# A helical minibinder against an Aureimonas chemotaxis protein

## The starting design and its site

The starting design was a minibinder of 69 residues whose two helices lay against a helical surface of a chemotaxis protein from Aureimonas. All structures and effects described here were computed, not measured, with each outcome drawn from a comparison of predicted complexes.

Target sequence: MSQPSAVSLSLVLERIGQELSRQAEAVRSLHTLVEAGSGPSTEALVTAQAIDTSSQHLGELSGLLQCLSGSAGDAFAPASCFEPMTLSGLRARLLGDAEENAESGEVDFF

Starting binder sequence: SAKAKLKRKFEKSAKEVEKEIEIVDEEIEEEEEKEEQDEAVKIRIDILRRKMRFLKLMLRPLRMVIGLL

Co-folded model of the target and the binder:
Amino acid sequence: MSQPSAVSLSLVLERIGQELSRQAEAVRSLHTLVEAGSGPSTEALVTAQAIDTSSQHLGELSGLLQCLSGSAGDAFAPASCFEPMTLSGLRARLLGDAEENAESGEVDFF
Amino acid sequence: SAKAKLKRKFEKSAKEVEKEIEIVDEEIEEEEEKEEQDEAVKIRIDILRRKMRFLKLMLRPLRMVIGLL
């Protein structure tokens, strides 16, 4: 079933830019691990996995953009373009859904 | 104007990625020129090549967004 709300195309494009910056910064911050020298293979494995994870985000963003480029809707991003995305955090951020963060506390009634 | 402003932001980002690709390419050359190709050098080269692939993969979505704007 599709979500009932649609998101502005320009807003999605802006959020894609934020995600690209997020992934670029994540990869940039790994640079110091490369300079740590001949450390154990565990650090190299963690670094490679982190880069691969960031690259997976780029793949899903490119697939989304390919779908958006093929759609006739110029005001809104079609909800169907987001359905193939498997990175649920990425999809939620692009759609503007707040990630739920359950902290201790009771539901307030006012 | 807001659309043009966003497009320029993406164009700037694409240029920054292209510059970073050149920097990483130079870093790979520096590692490959070392006389001893010990395990640490090989590990650094592997990580730098993965970063290179990541940066080249970034250009595609950046250029696609520019084309949509």

Helix 2 of the binder supplied most of the interface. At one end, its Ile47 and Arg50 met target Ala48, and Arg50 formed a salt bridge with target Asp52. In the middle, binder Phe54 and Met58 covered a hydrophobic patch that included target Leu20, Ala24, Val27 and Leu58. Near the C terminus, binder Val65, Leu68 and Leu69 gathered around target Leu13. Helix 1 rested its Leu6 and Phe10 on target Glu14 and Gly17.

Each step began from the best design so far, and its edits were carried forward only if the prediction improved.

## Along helix 2

Step 1 made the edit R44H, replacing a binder arginine that only grazed target Val34. The variant was expected to bind less tightly than the starting design and was set aside. His44 found no lasting partner on the target. So small a change in contacts explained little, although histidine's lower tendency to form helices may have mattered.

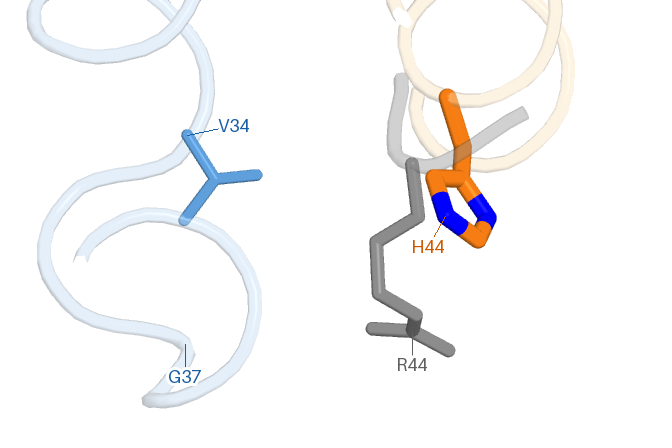
R44H near target Val34 and Gly37, with the old side chain in gray, the new one in orange and target residues in blue. Only one of the repeated predictions is pictured each time, with dashes for its possible hydrogen bonds; only those that persist from model to model count as bonds in the text.

Step 2 introduced M64F where the binder's methionine lay against target Leu65 and Gln66. The binder bearing it was predicted to stick less well than the starting design. Phe64 kept those neighbors and reached target Ser69, and distant contacts with target His31 appeared. However, binder Leu68 and Leu69 left target Leu13, and Leu68 also lost target Ser69. The rigid ring may have displaced the end of the helix.

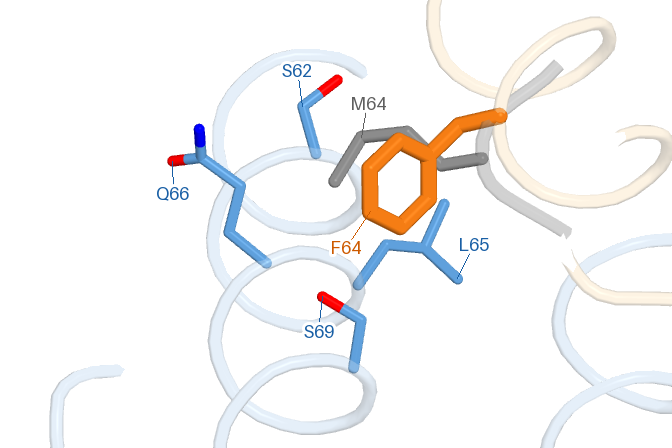
M64F beside target Ser62, Leu65, Gln66 and Ser69.

Step 3, F54L, removed a binder ring that spanned target Gln23, Ala24, Val27, Ser54 and Leu58. By the prediction, this variant probably bound less strongly. Leu54 gave up target Gln23, Ala24 and Leu58 in exchange for Ile51 and Ser55. Despite some new packing nearby, binder Arg50 lost its salt bridge and binder Met58 lost target Leu20. Leucine apparently lacked the breadth to fill this site without disturbing its neighbors.

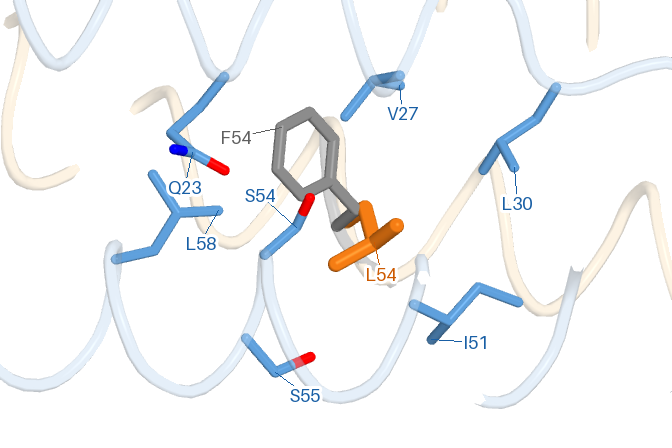
F54L among target Gln23, Val27, Ile51, Ser54, Ser55 and Leu58.

Step 4 considered F54H, which replaced the same ring on the same patch. This edit greatly worsened predicted binding, so the starting design remained the best so far. His54 formed a hydrogen bond to target Ser54 and still touched target Val27 and Leu58, but no longer Gln23 or Ala24. The bond probably could not repay the cost of burying a smaller, polar ring among hydrophobic side chains.

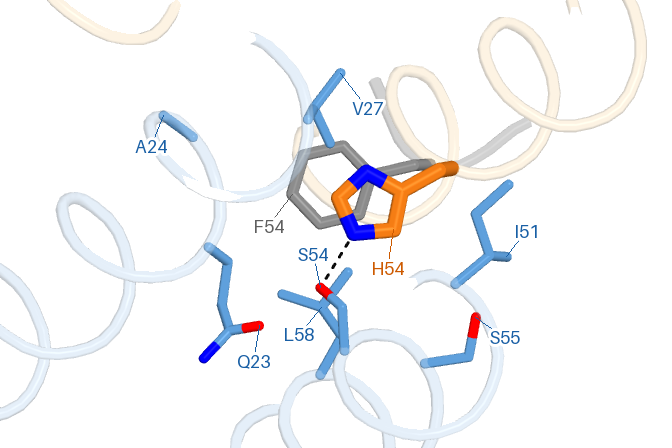
F54H with target Gln23, Ala24, Val27, Ser54 and Leu58.

Step 5, M64Q, returned to the binder methionine that rested on target Leu65 and Gln66. The variant was expected to bind more tightly, and it became the best design so far. Gln64 stayed against target Leu65 while hydrogen bonding to both the side chain and the backbone of target Ser62. Binder Arg60 gained a hydrogen bond to that serine too. In this version of the helix, an amide seemed to suit the partly polar surface better than methionine did.

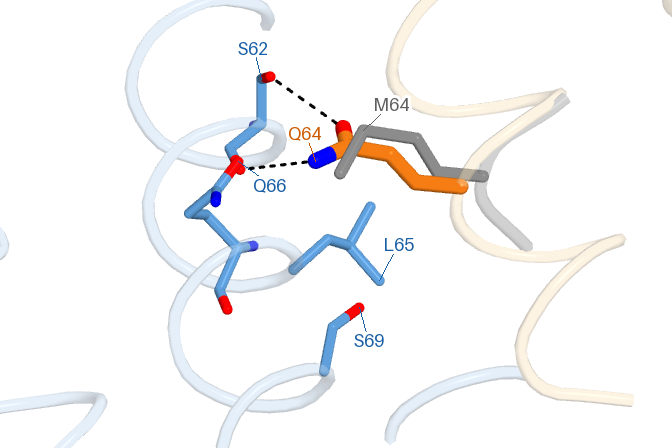
M64Q beside target Ser62, Leu65, Gln66 and Ser69.

## Helix 1 and the central patch

Step 6 combined F10W and E20I in helix 1. Binder Phe10 had lain on target Gly17, whereas Glu20 had no regular partner on the target. The binder bearing both edits was predicted to stick far worse than the best design so far. Trp10 spread onto target Ile16 and Leu20, and Ile20 stayed out of the interface. Meanwhile, the binder's terminal leucines left target Leu13 and its Arg60 lost the bond to target Ser62. The larger ring may have shifted the binder, but its effect could not be separated from that of E20I.

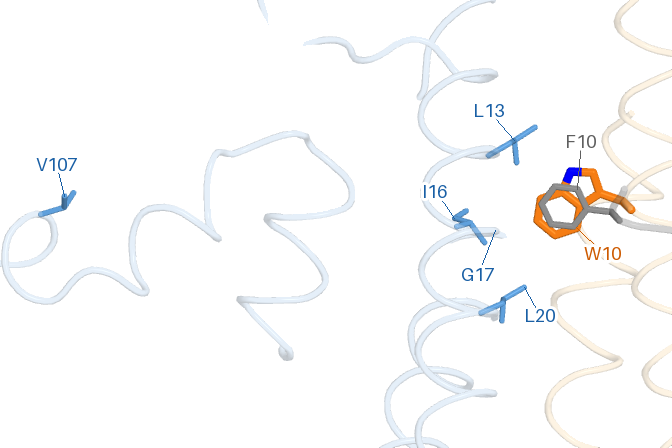
F10W near target Leu13, Ile16, Gly17 and Leu20.

Step 7 paired M58V with R60T. Binder Met58 had nestled among target Leu20, Ala24 and Leu58, and Arg60 had bonded to target Ser62. As modelled, the variant probably bound far less strongly. It could not be placed reliably on the target, so its contacts were unknown. Valine and threonine are both short and branched at the beta carbon, and either might have cost reach or helix stability.

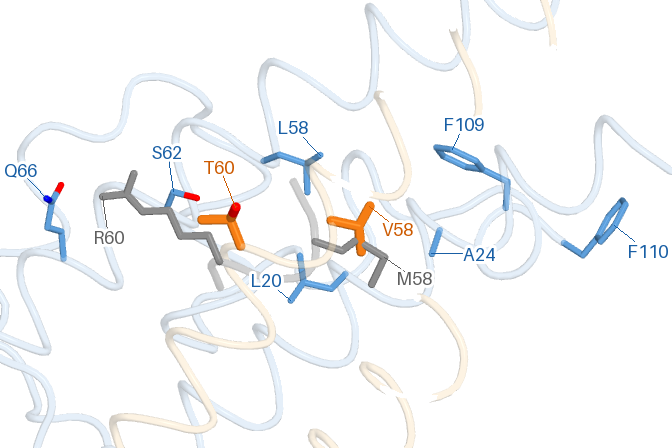
M58V and R60T with target Leu20, Ala24, Leu58 and Ser62.

Step 8 considered K12Y together with F54W. Binder Lys12 had made no persistent contact, while Phe54 had covered the patch around target Ala24, Val27 and Leu58. The pair worsened predicted binding and was dropped. Tyr12 remained clear of the target. Trp54 kept most of the old packing, reached target Ile51 and hydrogen bonded to target Ser54, but binder Lys51 lost target Val27 and binder Met58 lost target Ala24. Crowding may have offset the indole's gains, though K12Y could also have contributed.

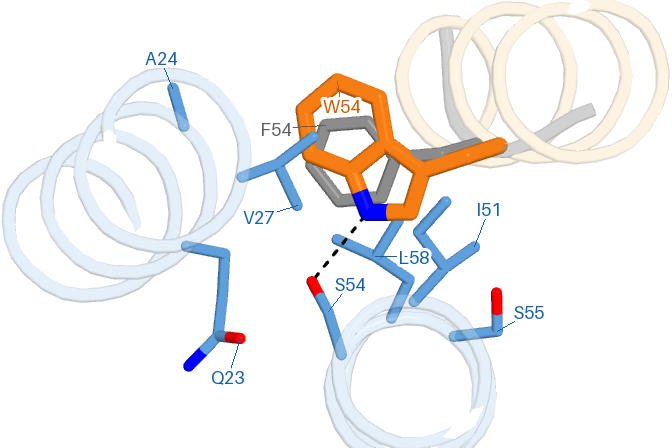
F54W among target Ala24, Val27, Ile51, Ser54 and Leu58.

Step 9 made F10D and K51A, at binder residues that had touched target Gly17 and Val27, respectively. The variant was expected to bind far less tightly than the best design so far, and no trustworthy arrangement of the complex emerged. A carboxylate near a largely nonpolar surface could have been costly, as could the loss of lysine's long, positively charged side chain. Neither edit was tested alone.

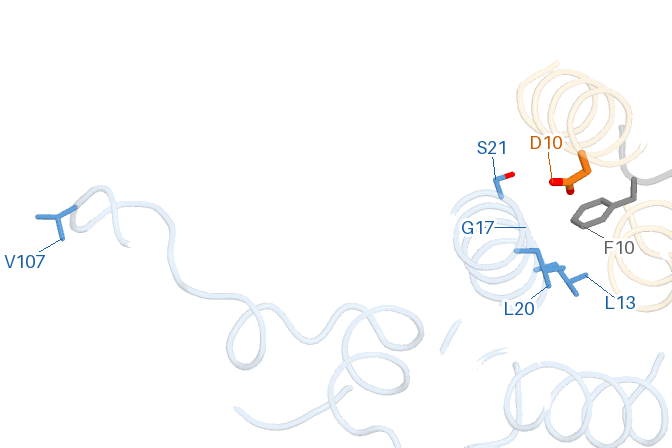
F10D near target Leu13, Gly17, Leu20 and Ser21.

Step 10 joined R50N to M58E. Binder Arg50 had lain along target Ala48 and Ile51 and paired with Asp52, while binder Met58 had occupied the central hydrophobic patch. The binder bearing these edits was predicted to stick far worse, leaving M64Q as the only edit retained up to this point. Its position was too uncertain for contacts to be read. Plausibly, asparagine forfeited the salt bridge while glutamate brought an unpaired charge among the target's leucines.

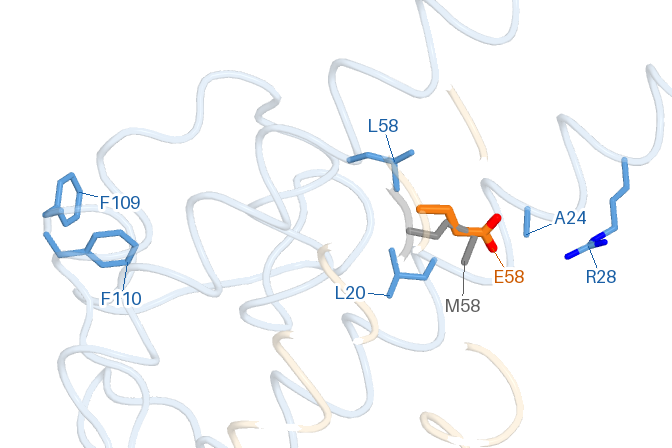
M58E with target Leu20, Ala24, Arg28 and Leu58.

## The C-terminal half of helix 2

Step 11 combined P61V and V65L. Binder Pro61 had touched target Leu20, and binder Val65 had touched target Leu13 and Leu65. By the prediction, the variant probably bound more strongly, and both edits were carried forward. Val61 kept target Leu20 and added target Leu58, Leu61 and Ser62, while the binder's new Leu65 added target Ile16. Binder Arg60 and Lys51 lost their hold on target Ser62 and Val27. Proline lacks the backbone NH that a helix uses for hydrogen bonding, so a more regular helix and fuller packing were both likely reasons, although the credit could not be divided.

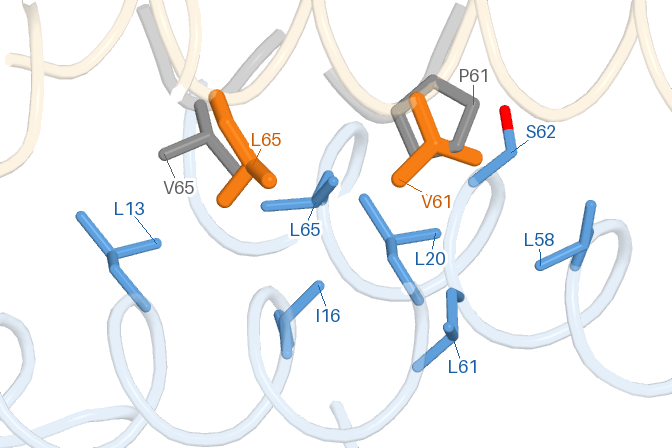
P61V and V65L against target Leu13, Ile16, Leu20, Leu58, Leu61, Ser62 and Leu65.

Step 12 considered Q64S, which shortened the binder glutamine that bonded to target Ser62 and leaned on target Leu65. The edit left predicted binding about the same and was not kept. Ser64 touched only target Leu65. The hydrogen bonds thus appeared dispensable in this design, perhaps because the newly packed neighbors now held that stretch of helix in place.

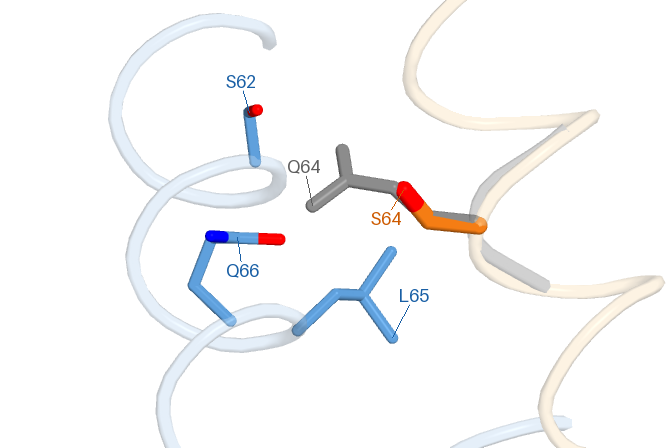
Q64S beside target Ser62, Leu65 and Gln66.

Step 13 paired F54W with L57N. Binder Phe54 had filled the central patch, with Leu57 alongside on target Ser55 and Leu58. The variant was expected to bind about as well as the best design so far, which stayed unchanged. Trp54 again hydrogen bonded to target Ser54, binder Met58 again lost target Ala24, and Asn57 retained only target Leu58. Tryptophan seemed tolerable here, but both its companion edit and the surrounding design differed from step 8, so the cause of the difference was unclear.

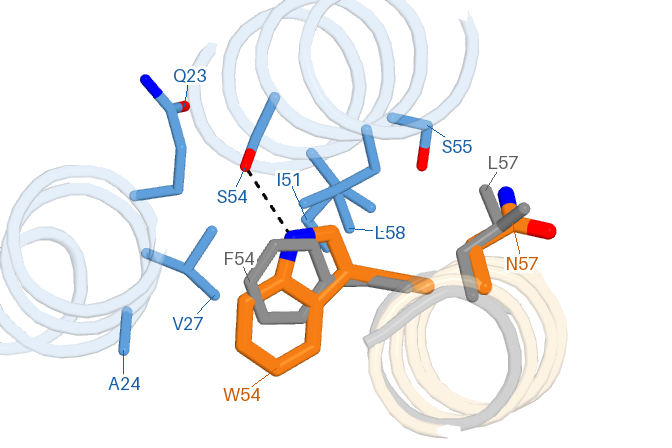
F54W and L57N with target Ala24, Val27, Ile51, Ser54, Ser55 and Leu58.

Step 14 made Q64M and L68M. Binder Gln64 had engaged target Ser62 and Leu65, and binder Leu68 had lain on target Leu13 and Ser69. The binder bearing both methionines was predicted to stick about as well as the best design so far and did not replace it. Met64 traded the hydrogen bonds for contact with target Gln66, and Met68 extended to target Leu9 and Leu68, while binder Val61 lost target Leu58. Gains and losses may have balanced, or each may simply have been small.

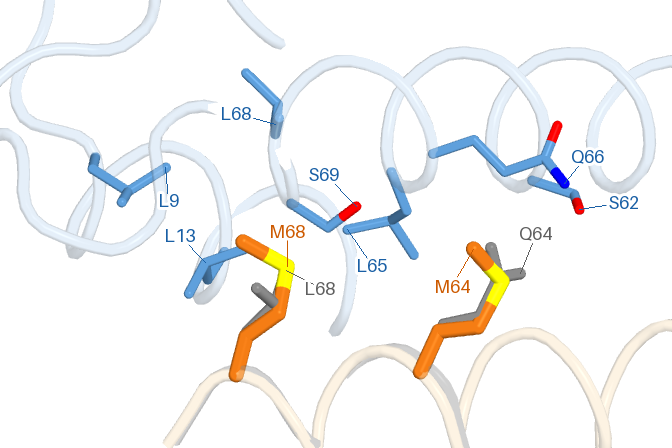
Q64M and L68M near target Leu9, Leu13, Ser62, Leu65, Gln66 and Leu68.

## The flanks of the interface

Step 15 combined F10N and L69D, at binder residues that had rested on target Gly17 and Leu13, respectively. As modelled, the variant probably bound about as strongly, and neither edit was adopted. Asn10 made no stable contact, Asp69 only brushed target Leu13, and binder Leu6 left target Glu14. These outlying contacts apparently contributed little, which suggested that loss of the Phe10 ring alone did not explain steps 6 and 9.

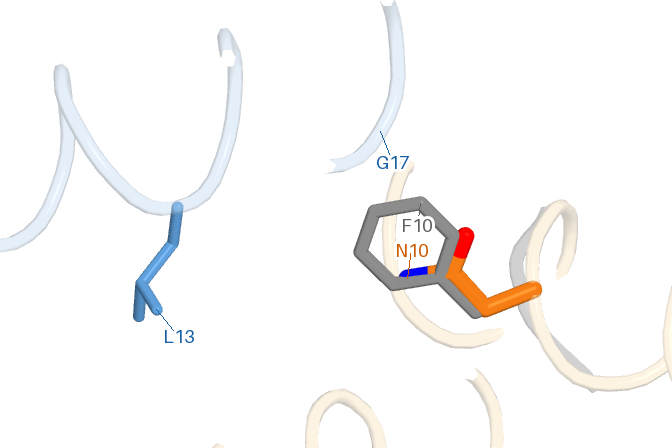
F10N near target Leu13 and Gly17.

Step 16 considered R50K, at the binder arginine that lay on target Ala48 and Ile51 and paired with Asp52. Predicted binding was essentially unchanged, and arginine stayed. Lys50 preserved both the packing and the salt bridge, although binder Ile47 slipped off target Ala48. A long side chain with a positive tip seemed sufficient for this site.

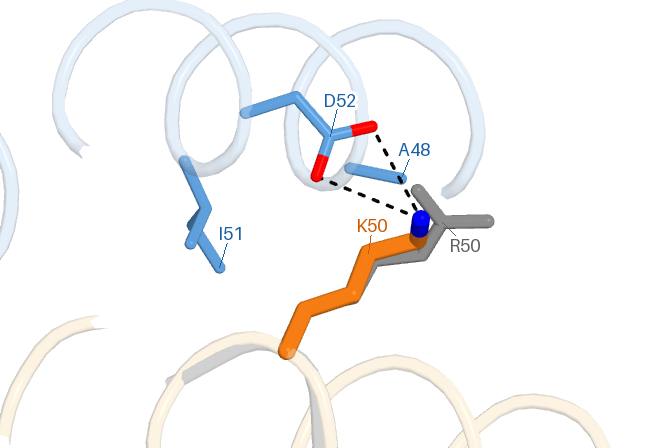
R50K with target Ala48, Ile51 and Asp52.

Step 17 joined L57F to L62V. Binder Leu57 had touched target Ser55 and Leu58, and binder Leu62 had touched target Leu20. The variant was expected to bind about as well as the best design so far and was not carried forward. Phe57 lay on target Leu58 and Gly59, while Val62 scarcely reached target Leu20. Binder Val61 lost much of its packing, but binder Arg44 and Ile47 met target Val34, and Lys51 regained target Val27. Contact seemed to have moved along the helix without a net gain.

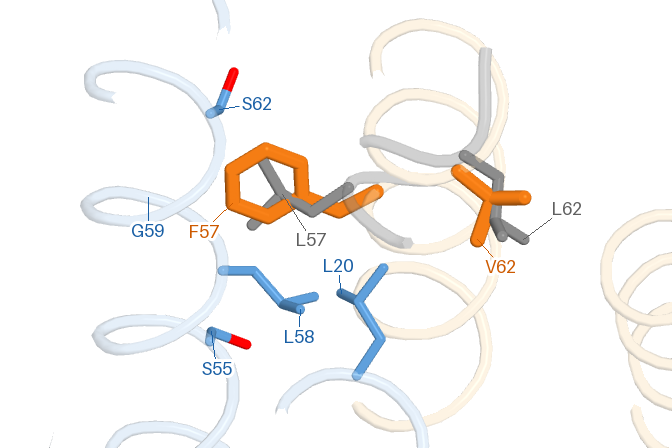
L57F and L62V near target Leu20, Ser55, Leu58, Gly59 and Ser62.

## The interface as a whole

The best design overall came from step 11 and carried P61V, M64Q and V65L. It was predicted to bind far better than the starting design, and its interface was modelled with confidence.

Final binder sequence: SAKAKLKRKFEKSAKEVEKEIEIVDEEIEEEEEKEEQDEAVKIRIDILRRKMRFLKLMLRVLRQLIGLL

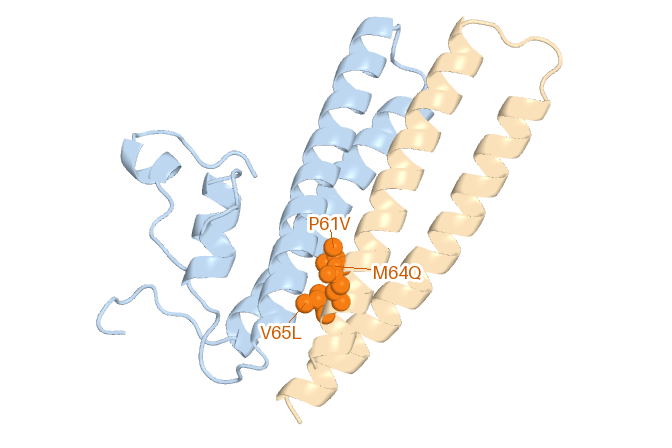
The final complex, with the target in pale blue, the binder in pale orange and the side chains that differ from the start as orange spheres.

The predictions favored a continuous hydrophobic face on helix 2. At its center, binder Phe54 and Met58 covered target Leu20, Ala24, Val27 and Leu58. Binder Val61 and Leu65, introduced together, extended the packing to target Leu61 and Ile16. Beside this face, the favored design offered a long, positive side chain at position 50 for target Asp52, with lysine serving as well as arginine. Glutamine at position 64 suited target Ser62, although serine did as well once positions 61 and 65 had changed. Binder positions 57, 62, 68 and 69 appeared more forgiving.

The predictions argued against leucine or histidine at binder position 54, where tryptophan also showed no advantage, and against phenylalanine at 64 or histidine at 44. Less certainly, because the edits came in pairs, they argued against a short or charged residue at 58 and against tryptophan or aspartate at 10. Above all, they favored a proline-free helix with nonpolar side chains large enough to fill the target's surface without displacing their neighbors.